# Designing a minibinder for a eukaryotic Costars domain-containing protein

Target, a Costars domain-containing protein: MDIDHEISLLVACLKRIAEPGPDGKLQTTFGKIFTDEILEQQLESLVGTMKAAKKRGIISFEGQMLLQGAHDHVVVTLLKDE

Starting binder: DEDDEELRETMEEIRKVAERRLGEPENPDDLLEAMRNFIRTIRDFRVVYDEDVRRRNRDALRAFLAFLARVFARARRRLRLLAAQ

In silico complex, binder last:
Amino acid sequence: MDIDHEISLLVACLKRIAEPGPDGKLQTTFGKIFTDEILEQQLESLVGTMKAAKKRGIISFEGQMLLQGAHDHVVVTLLKDE
Amino acid sequence: DEDDEELRETMEEIRKVAERRLGEPENPDDLLEAMRNFIRTIRDFRVVYDEDVRRRNRDALRAFLAFLARVFARARRRLRLLAAQ
């Protein structure tokens, strides 16, 4: 499965589970993304896909890395609906 | 460079997560869930960095893999103790 397809699956997950934040853009937390059962079965590398999506400006989150147990409350924002 | 520093910081954060998440659960179901989540995290870690970055940091990765082996052995033993209660 290529990275472009995995990013599209990540975006679809965000549309399912995120809610509009203060700026009107969909927001959720890393912990909620990590525990999503549908996305877990779809992706080979969640954090790898999220880092690629951040590099492309599709999502934003603070920091360089996301680890379950340490960064569960880190806010993830959908910047572009692609 | 930035990828080298990120790799080293990630290994340190994973060590902290392992100590906290695999040491704190007080029942076998919570420990098992923590172990499963930690395995998912390690699988992600393995594919995030390309071969050039991994090659440049070979000694640190070897020490890290040795740490992971010790952590999983300890977690498995603790799981058996909790399940026996």

All structures and binding effects described here come from computer prediction, not from experiments.

## Round 1

What do I14L, R21F, R40V and D44F do to the starting binder?

Prediction: Binding stays about the same, and the start remains the baseline. In helix 2, the binder's D44 hydrogen-bonds to target S45 and the backbone of L46 and V47, while its R40 forms a salt bridge with target E40. The swaps remove these bonds and the salt bridge from binder R21 to target D72.

The binder shifts, setting its F44 against target V47, G48, K51 and M65, and its L14 against target M65 and L67. This packing, with new salt bridges to target K55, may offset the losses.

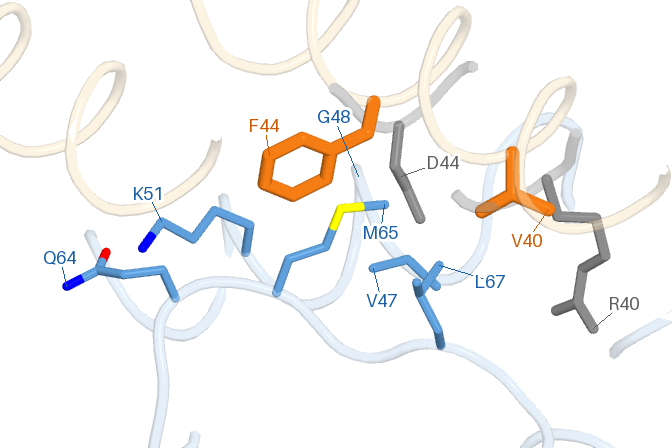
D44F and R40V near target V47, K51, M65 and L67, with the old binder overlaid on the new pose, old side chains gray, new ones orange and target residues blue. Only one of the repeated predictions is pictured each time, with dashes for its possible hydrogen bonds; the description keeps to bonds found in a majority of the models.

## Round 2

How does the binder fare with E6A, E9K, T10K and D44G?

Prediction: It binds far more weakly, with no reliable placement on the target. Alanine cannot keep binder E6's salt bridge to target K51. Glycine removes binder D44's hydrogen-bonding side chain and may loosen the helix, though no swap is tested separately.

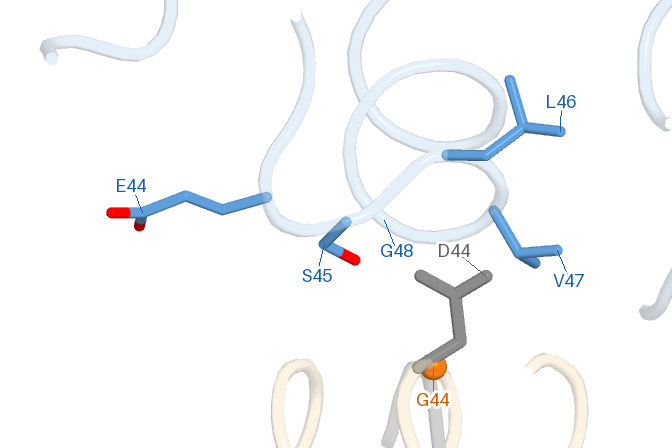
D44G overlaid on the baseline pose, beside target S45, L46 and V47.

## Round 3

What happens with E13F in helix 1?

Prediction: The variant is expected to bind far more weakly. The binder's E13 only grazes target L67 and A70, and with phenylalanine no convincing complex forms. A rigid ring may be too bulky here, despite the nonpolar neighbors.

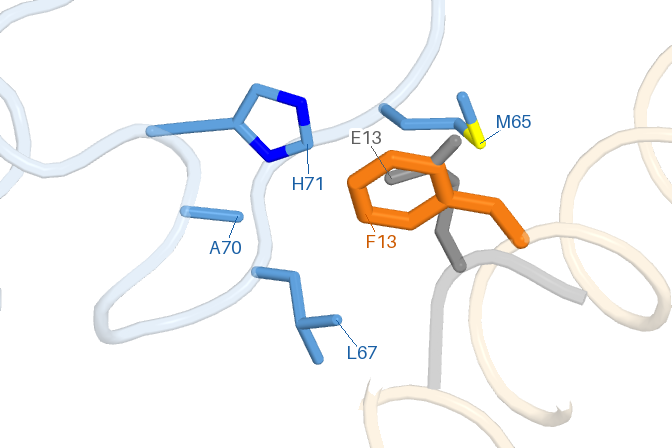
E13F near target M65, L67, A70 and H71.

## Round 4

And E6P, near the start of that helix?

Prediction: This design binds more weakly. The binder's P6 still lies against target Q64, but the salt bridge to target K51 is gone. The lost charge probably matters, and proline may also disturb the helix.

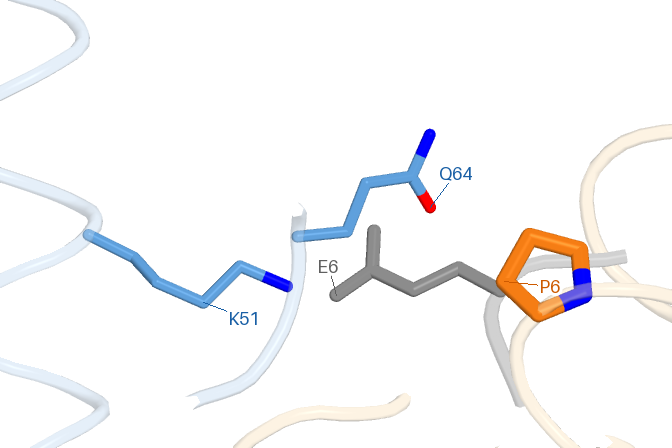
E6P with target K51 and Q64.

## Round 5

What follows from T10I, I14V, R21K and R40D together?

Prediction: The binder holds far more weakly and finds no dependable position. R40D replaces a positive partner for target E40 with a like charge, while I14V shortens a side chain resting on target L67. Either could contribute.

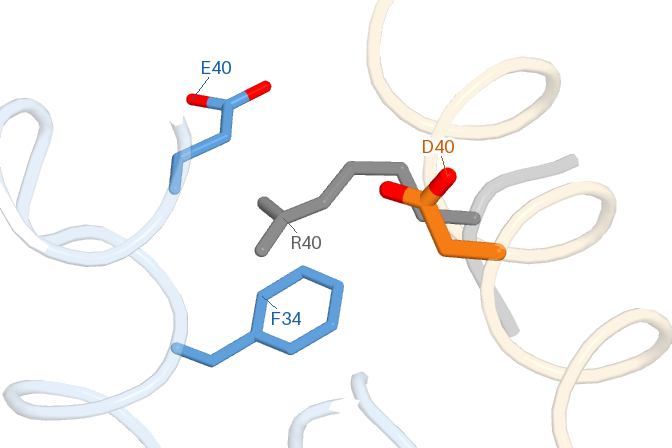
R40D beside target F34 and E40.

## Round 6

How do E6Y and E13A compare with the baseline?

Prediction: The pair is predicted to bind more weakly. Like proline, tyrosine keeps the contact with target Q64 but loses the salt bridge to target K51, again suggesting that the acid helps. The binder's A13 only brushes target M65 and L67, and a new hydrogen bond from binder R21 to target Q68 evidently does not compensate.

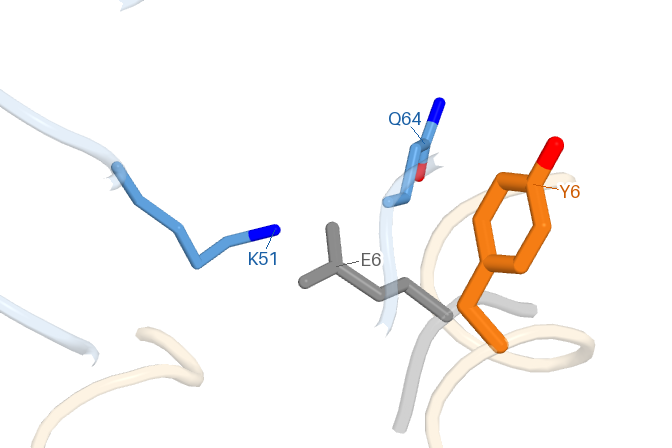
E6Y next to target K51 and Q64.

## Round 7

What if E6Y comes with I14T, R40M and D44Q?

Prediction: Now the design binds far more weakly, and its placement is uncertain. The binder loses the charges that paired with target K51 and E40, and threonine offers target L67 less nonpolar surface. Glutamine can hydrogen-bond, but may be too long to replace binder D44.

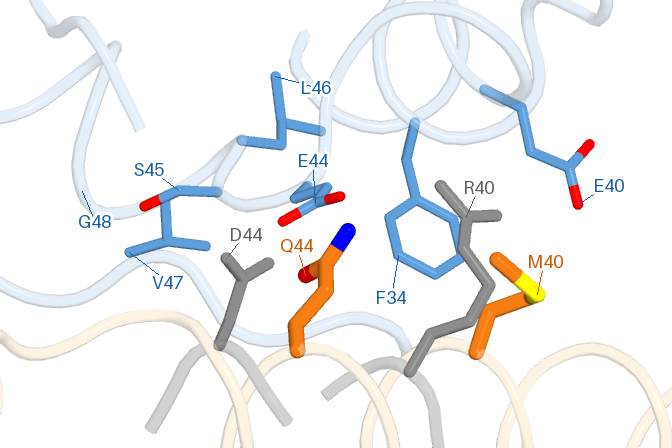
D44Q and R40M near target F34, E40, S45, L46 and V47.

## Round 8

What is the effect of E13A with D44R?

Prediction: The result binds far more weakly, without a trustworthy pose. The binder's D44 meets the target backbone at L46 and V47, where exposed NH groups would suit a small, negative acceptor. Arginine is long and positive, making it the likelier culprit, though E13A may share the cost.

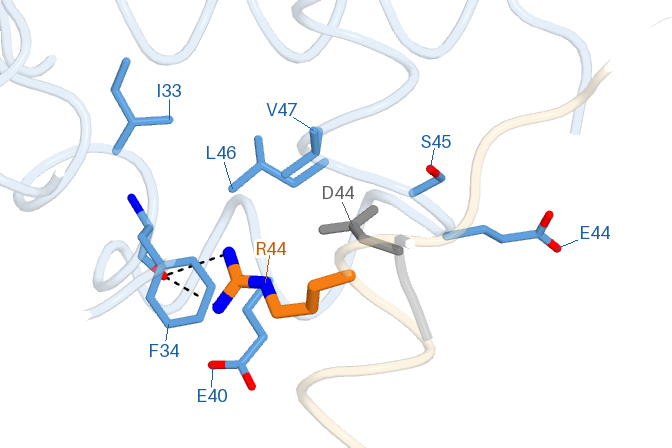
D44R among target E40, E44, S45, L46 and V47.

## Round 9

Where do E9D, T10S, R21H and R40P leave the binder?

Prediction: It is expected to bind more weakly, with no clear docking position. The binder's E9 and T10 have little or no target contact to lose. R40P seems more consequential, since it removes the bonds to target E40 and the F34 backbone and puts proline inside helix 2.

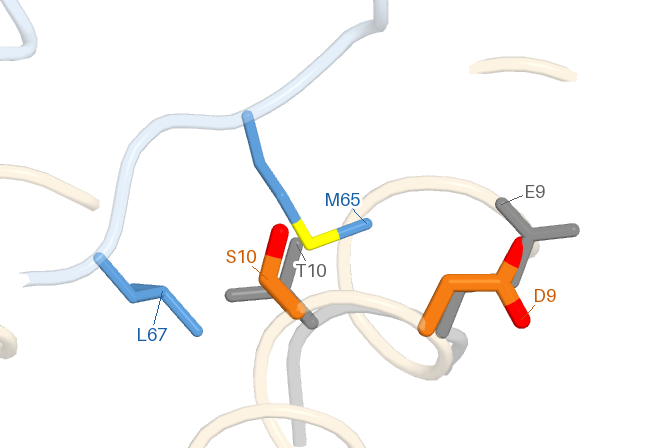
T10S and E9D overlaid on the baseline pose, near target M65 and L67.

## Round 10

What does R46P do in helix 2?

Prediction: With this swap the design binds far more weakly and has no settled pose. The binder's R46 makes no lasting target contact, so lost contacts cannot explain it. Proline probably distorts the helix that presents binder D44 and V48.

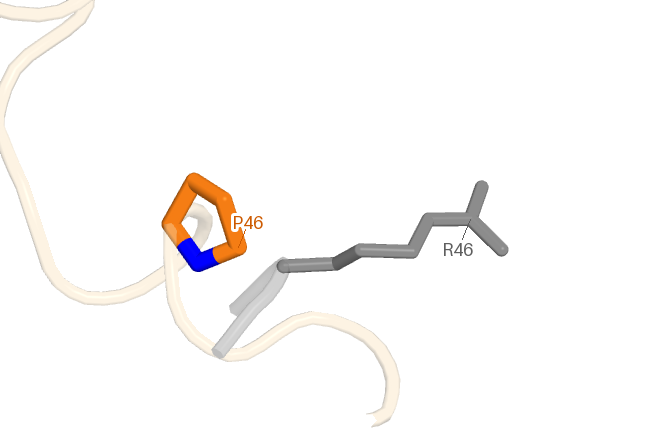
R46P overlaid on the baseline pose, with no target residue close enough to draw.

## Round 11

How does D44L fare?

Prediction: The variant binds far more weakly, and no reliable complex emerges. Leucine cannot make the aspartate's hydrogen bonds to target S45, L46 and V47. As a lone swap, it is the clearest evidence that this pose depends on them. Phenylalanine is tolerated here in round 1, but with other swaps and a shifted pose.

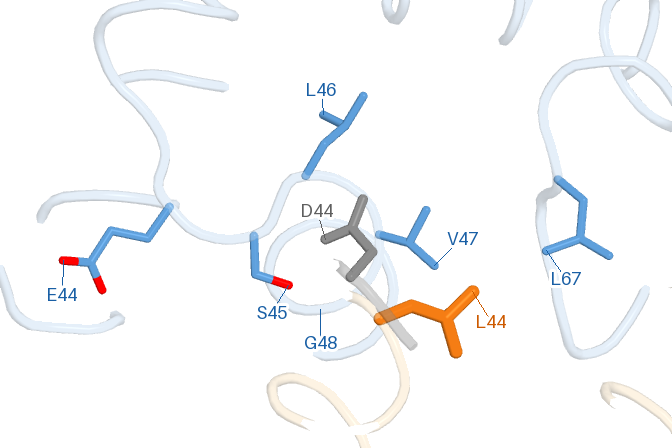
D44L overlaid on the baseline pose, beside target S45, L46, V47 and L67.

## Round 12

What if E9K, E13Q and V17L accompany D44L?

Prediction: This combination also binds far more weakly than the baseline, with its position unresolved. V17L enlarges the side chain touching target A70, but the helix 1 swaps do not rescue the design. D44L could account for the loss by itself.

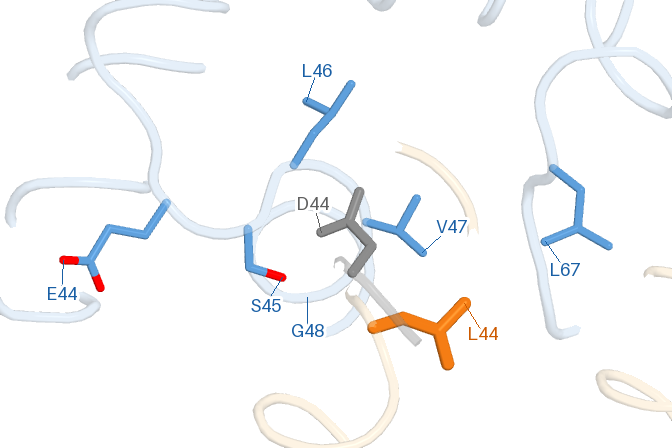
D44L from this combination, overlaid on the baseline pose near target S45, L46 and V47.

## Round 13

What comes of V17N in helix 1?

Prediction: It is predicted to bind more weakly. The binder's valine rests against target A70, whereas asparagine gives that up for a hydrogen bond to the backbone of target Q68. Nonpolar packing appears to be worth more at this position.

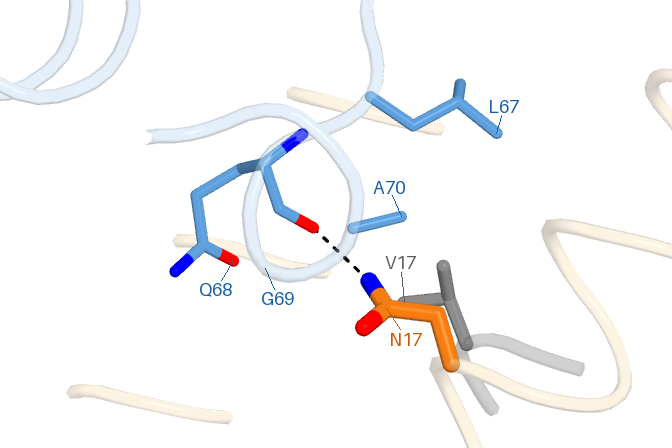
V17N alongside target L67, Q68, G69 and A70.

## Round 14

How does the binder respond to E6N, R40W, D44Y and V48Y?

Prediction: It binds far more weakly, and no pose is credible. The salt bridges to target K51 and E40 are no longer possible, and the aspartate facing target S45 is gone. Several large rings along helix 2 may also crowd the interface.

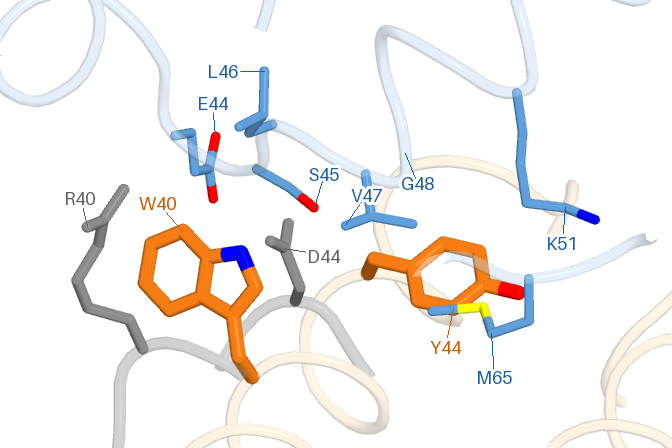
D44Y and R40W near target S45, L46, V47, K51 and M65.

## Round 15

What do E13M and F45V bring?

Prediction: The design binds more tightly and becomes the baseline. The binder's M13 settles against target L67 and A70, which glutamate only grazed, perhaps because a flexible chain fits where a ring does not.

Binder position 45 has no lasting target contact before or after. Nearby, however, binder V47 now meets target S45 and binder V48 meets target V47, while binder N37 loses touch with target Q68. Either swap could be responsible for the gain.

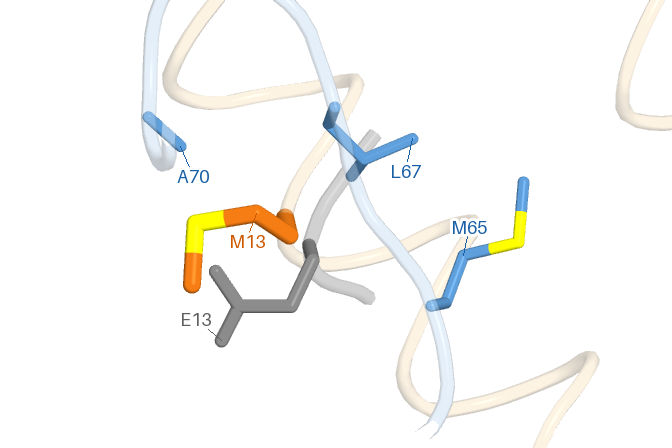
E13M beside target M65, L67 and A70.

## Round 16

What does T41N do to this baseline?

Prediction: The binder is expected to bind more tightly, and the swap is kept. Its T41 only skims target F34, L67 and Q68. Asparagine sits against target L67 and Q68 and hydrogen-bonds to the Q68 backbone, while binder N37 regains contact with that residue. The amide seems to reach a partner that threonine cannot.

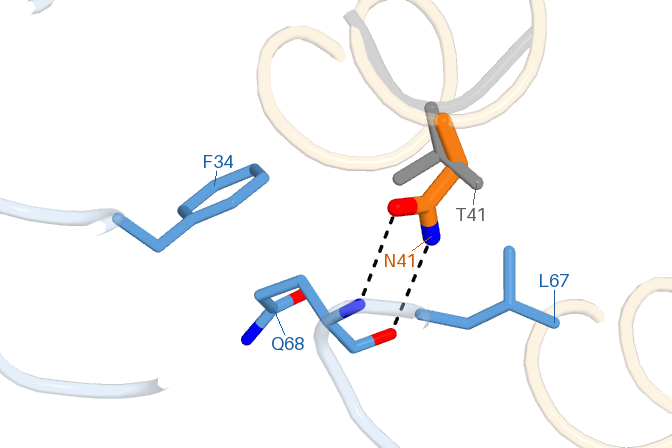
T41N with target F34, L67 and Q68.

## Round 17

What about R20E, N37E, R43E and R46K?

Prediction: Together they make the design bind far more weakly, leaving its pose in doubt. The binder's R20 and R43 hydrogen-bond to the target backbone at G69 and E44, respectively, and glutamate cannot replace them as a donor. N37E also puts a charge against target F34, and the added acids may be repelled by target E40 and E44.

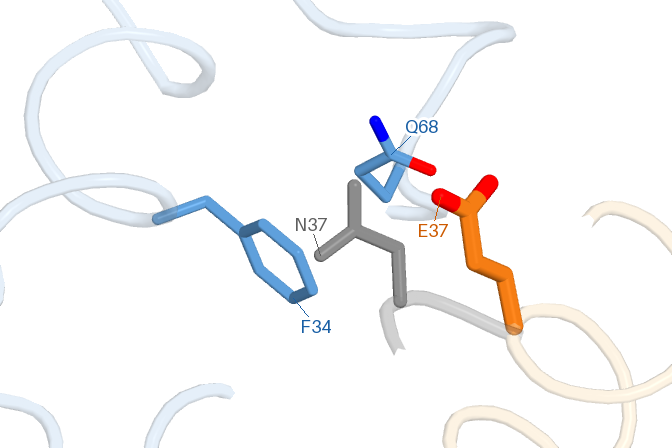
N37E near target F34 and Q68.

## Round 18

How do M13E, I14L, P28S and R36H work out?

Prediction: This variant binds far more tightly and is carried forward. The binder's H36 hydrogen-bonds to target E40, where R36 had no lasting contact. Binder L14 keeps the contact with target L67, and the restored E13 lies against target L67 and A70, so methionine is not required there.

The binder's S28 makes no steady target contact, and its R43 loses the bond to target E44. These modest changes do not fully explain so large a gain, and no single swap can claim it.

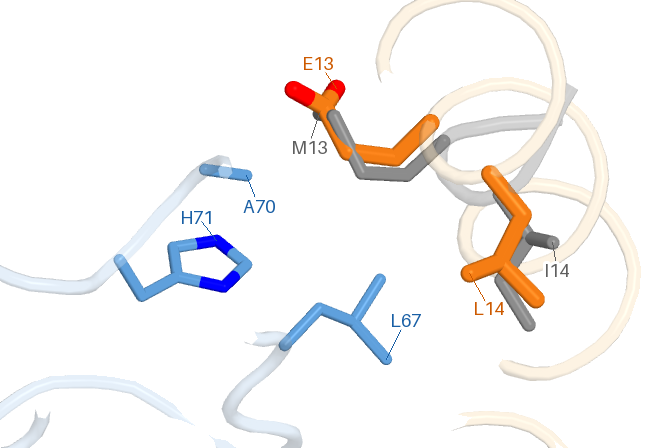
M13E and I14L by target L67, A70 and H71.

## Round 19

What changes with R21Q and Q85N?

Prediction: The design binds about as tightly as before, so the baseline stays. The binder's R21 now only brushes target Q68 and G69, and glutamine adds a hydrogen bond to Q68 without evident benefit. Binder position 85, at the chain's end, has no lasting target contact in either form.

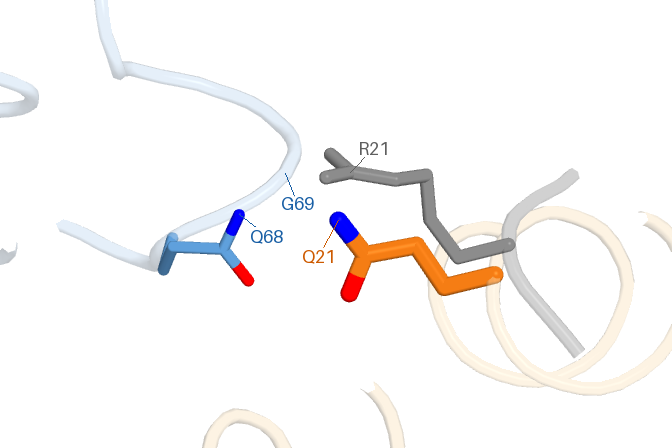
R21Q next to target Q68 and G69.

## What does this target want from a binder?

The best design comes from round 18 and is predicted to bind far more tightly than the start, with a confidently modelled interface. It carries I14L, P28S, R36H, T41N and F45V.

Final binder: DEDDEELRETMEELRKVAERRLGEPENSDDLLEAMHNFIRNIRDVRVVYDEDVRRRNRDALRAFLAFLARVFARARRRLRLLAAQ

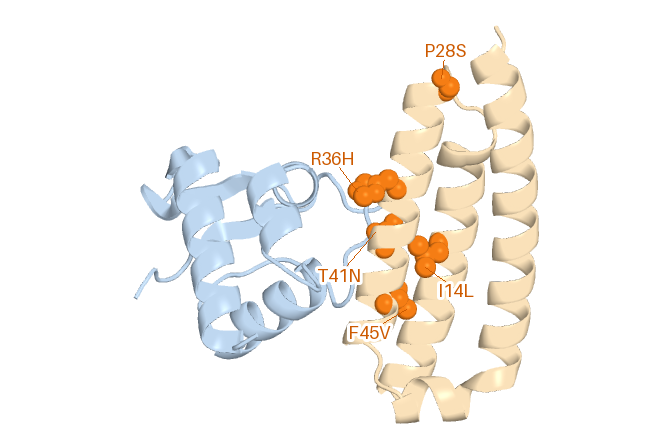
The final complex, with the target pale blue, the binder pale orange and side chains that differ from the start as orange spheres.

On binder helix 2, the predictions favor precisely placed polar groups. D44 hydrogen-bonds to target S45 and the backbone of L46 and V47. Binder R40 pairs with target E40 and lies against F34, with binder H36 also bonding to that glutamate. Binder N41 bonds to the target Q68 backbone and is the only swap shown to help by itself. Binder N37 contacts target F34 and Q68, and binder V48 covers target V47, K51 and M65.

On helix 1, they favor moderate-sized side chains over target L67 to A70: leucine at binder position 14, valine at 17, and a flexible glutamate or methionine at 13. Binder R20 supplies a donor for the target G69 backbone. Glutamate is preferred at binder position 6, although in the final design it touches target Q64 without the earlier salt bridge.

The predictions argue against prolines at binder positions 6 and 46, phenylalanine at 13 and asparagine at 17. They also discourage replacing binder R40 or D44, which only breaks even when the pose shifts. An extra hydrogen bond is no guarantee of predicted improvement, especially when it costs nonpolar packing.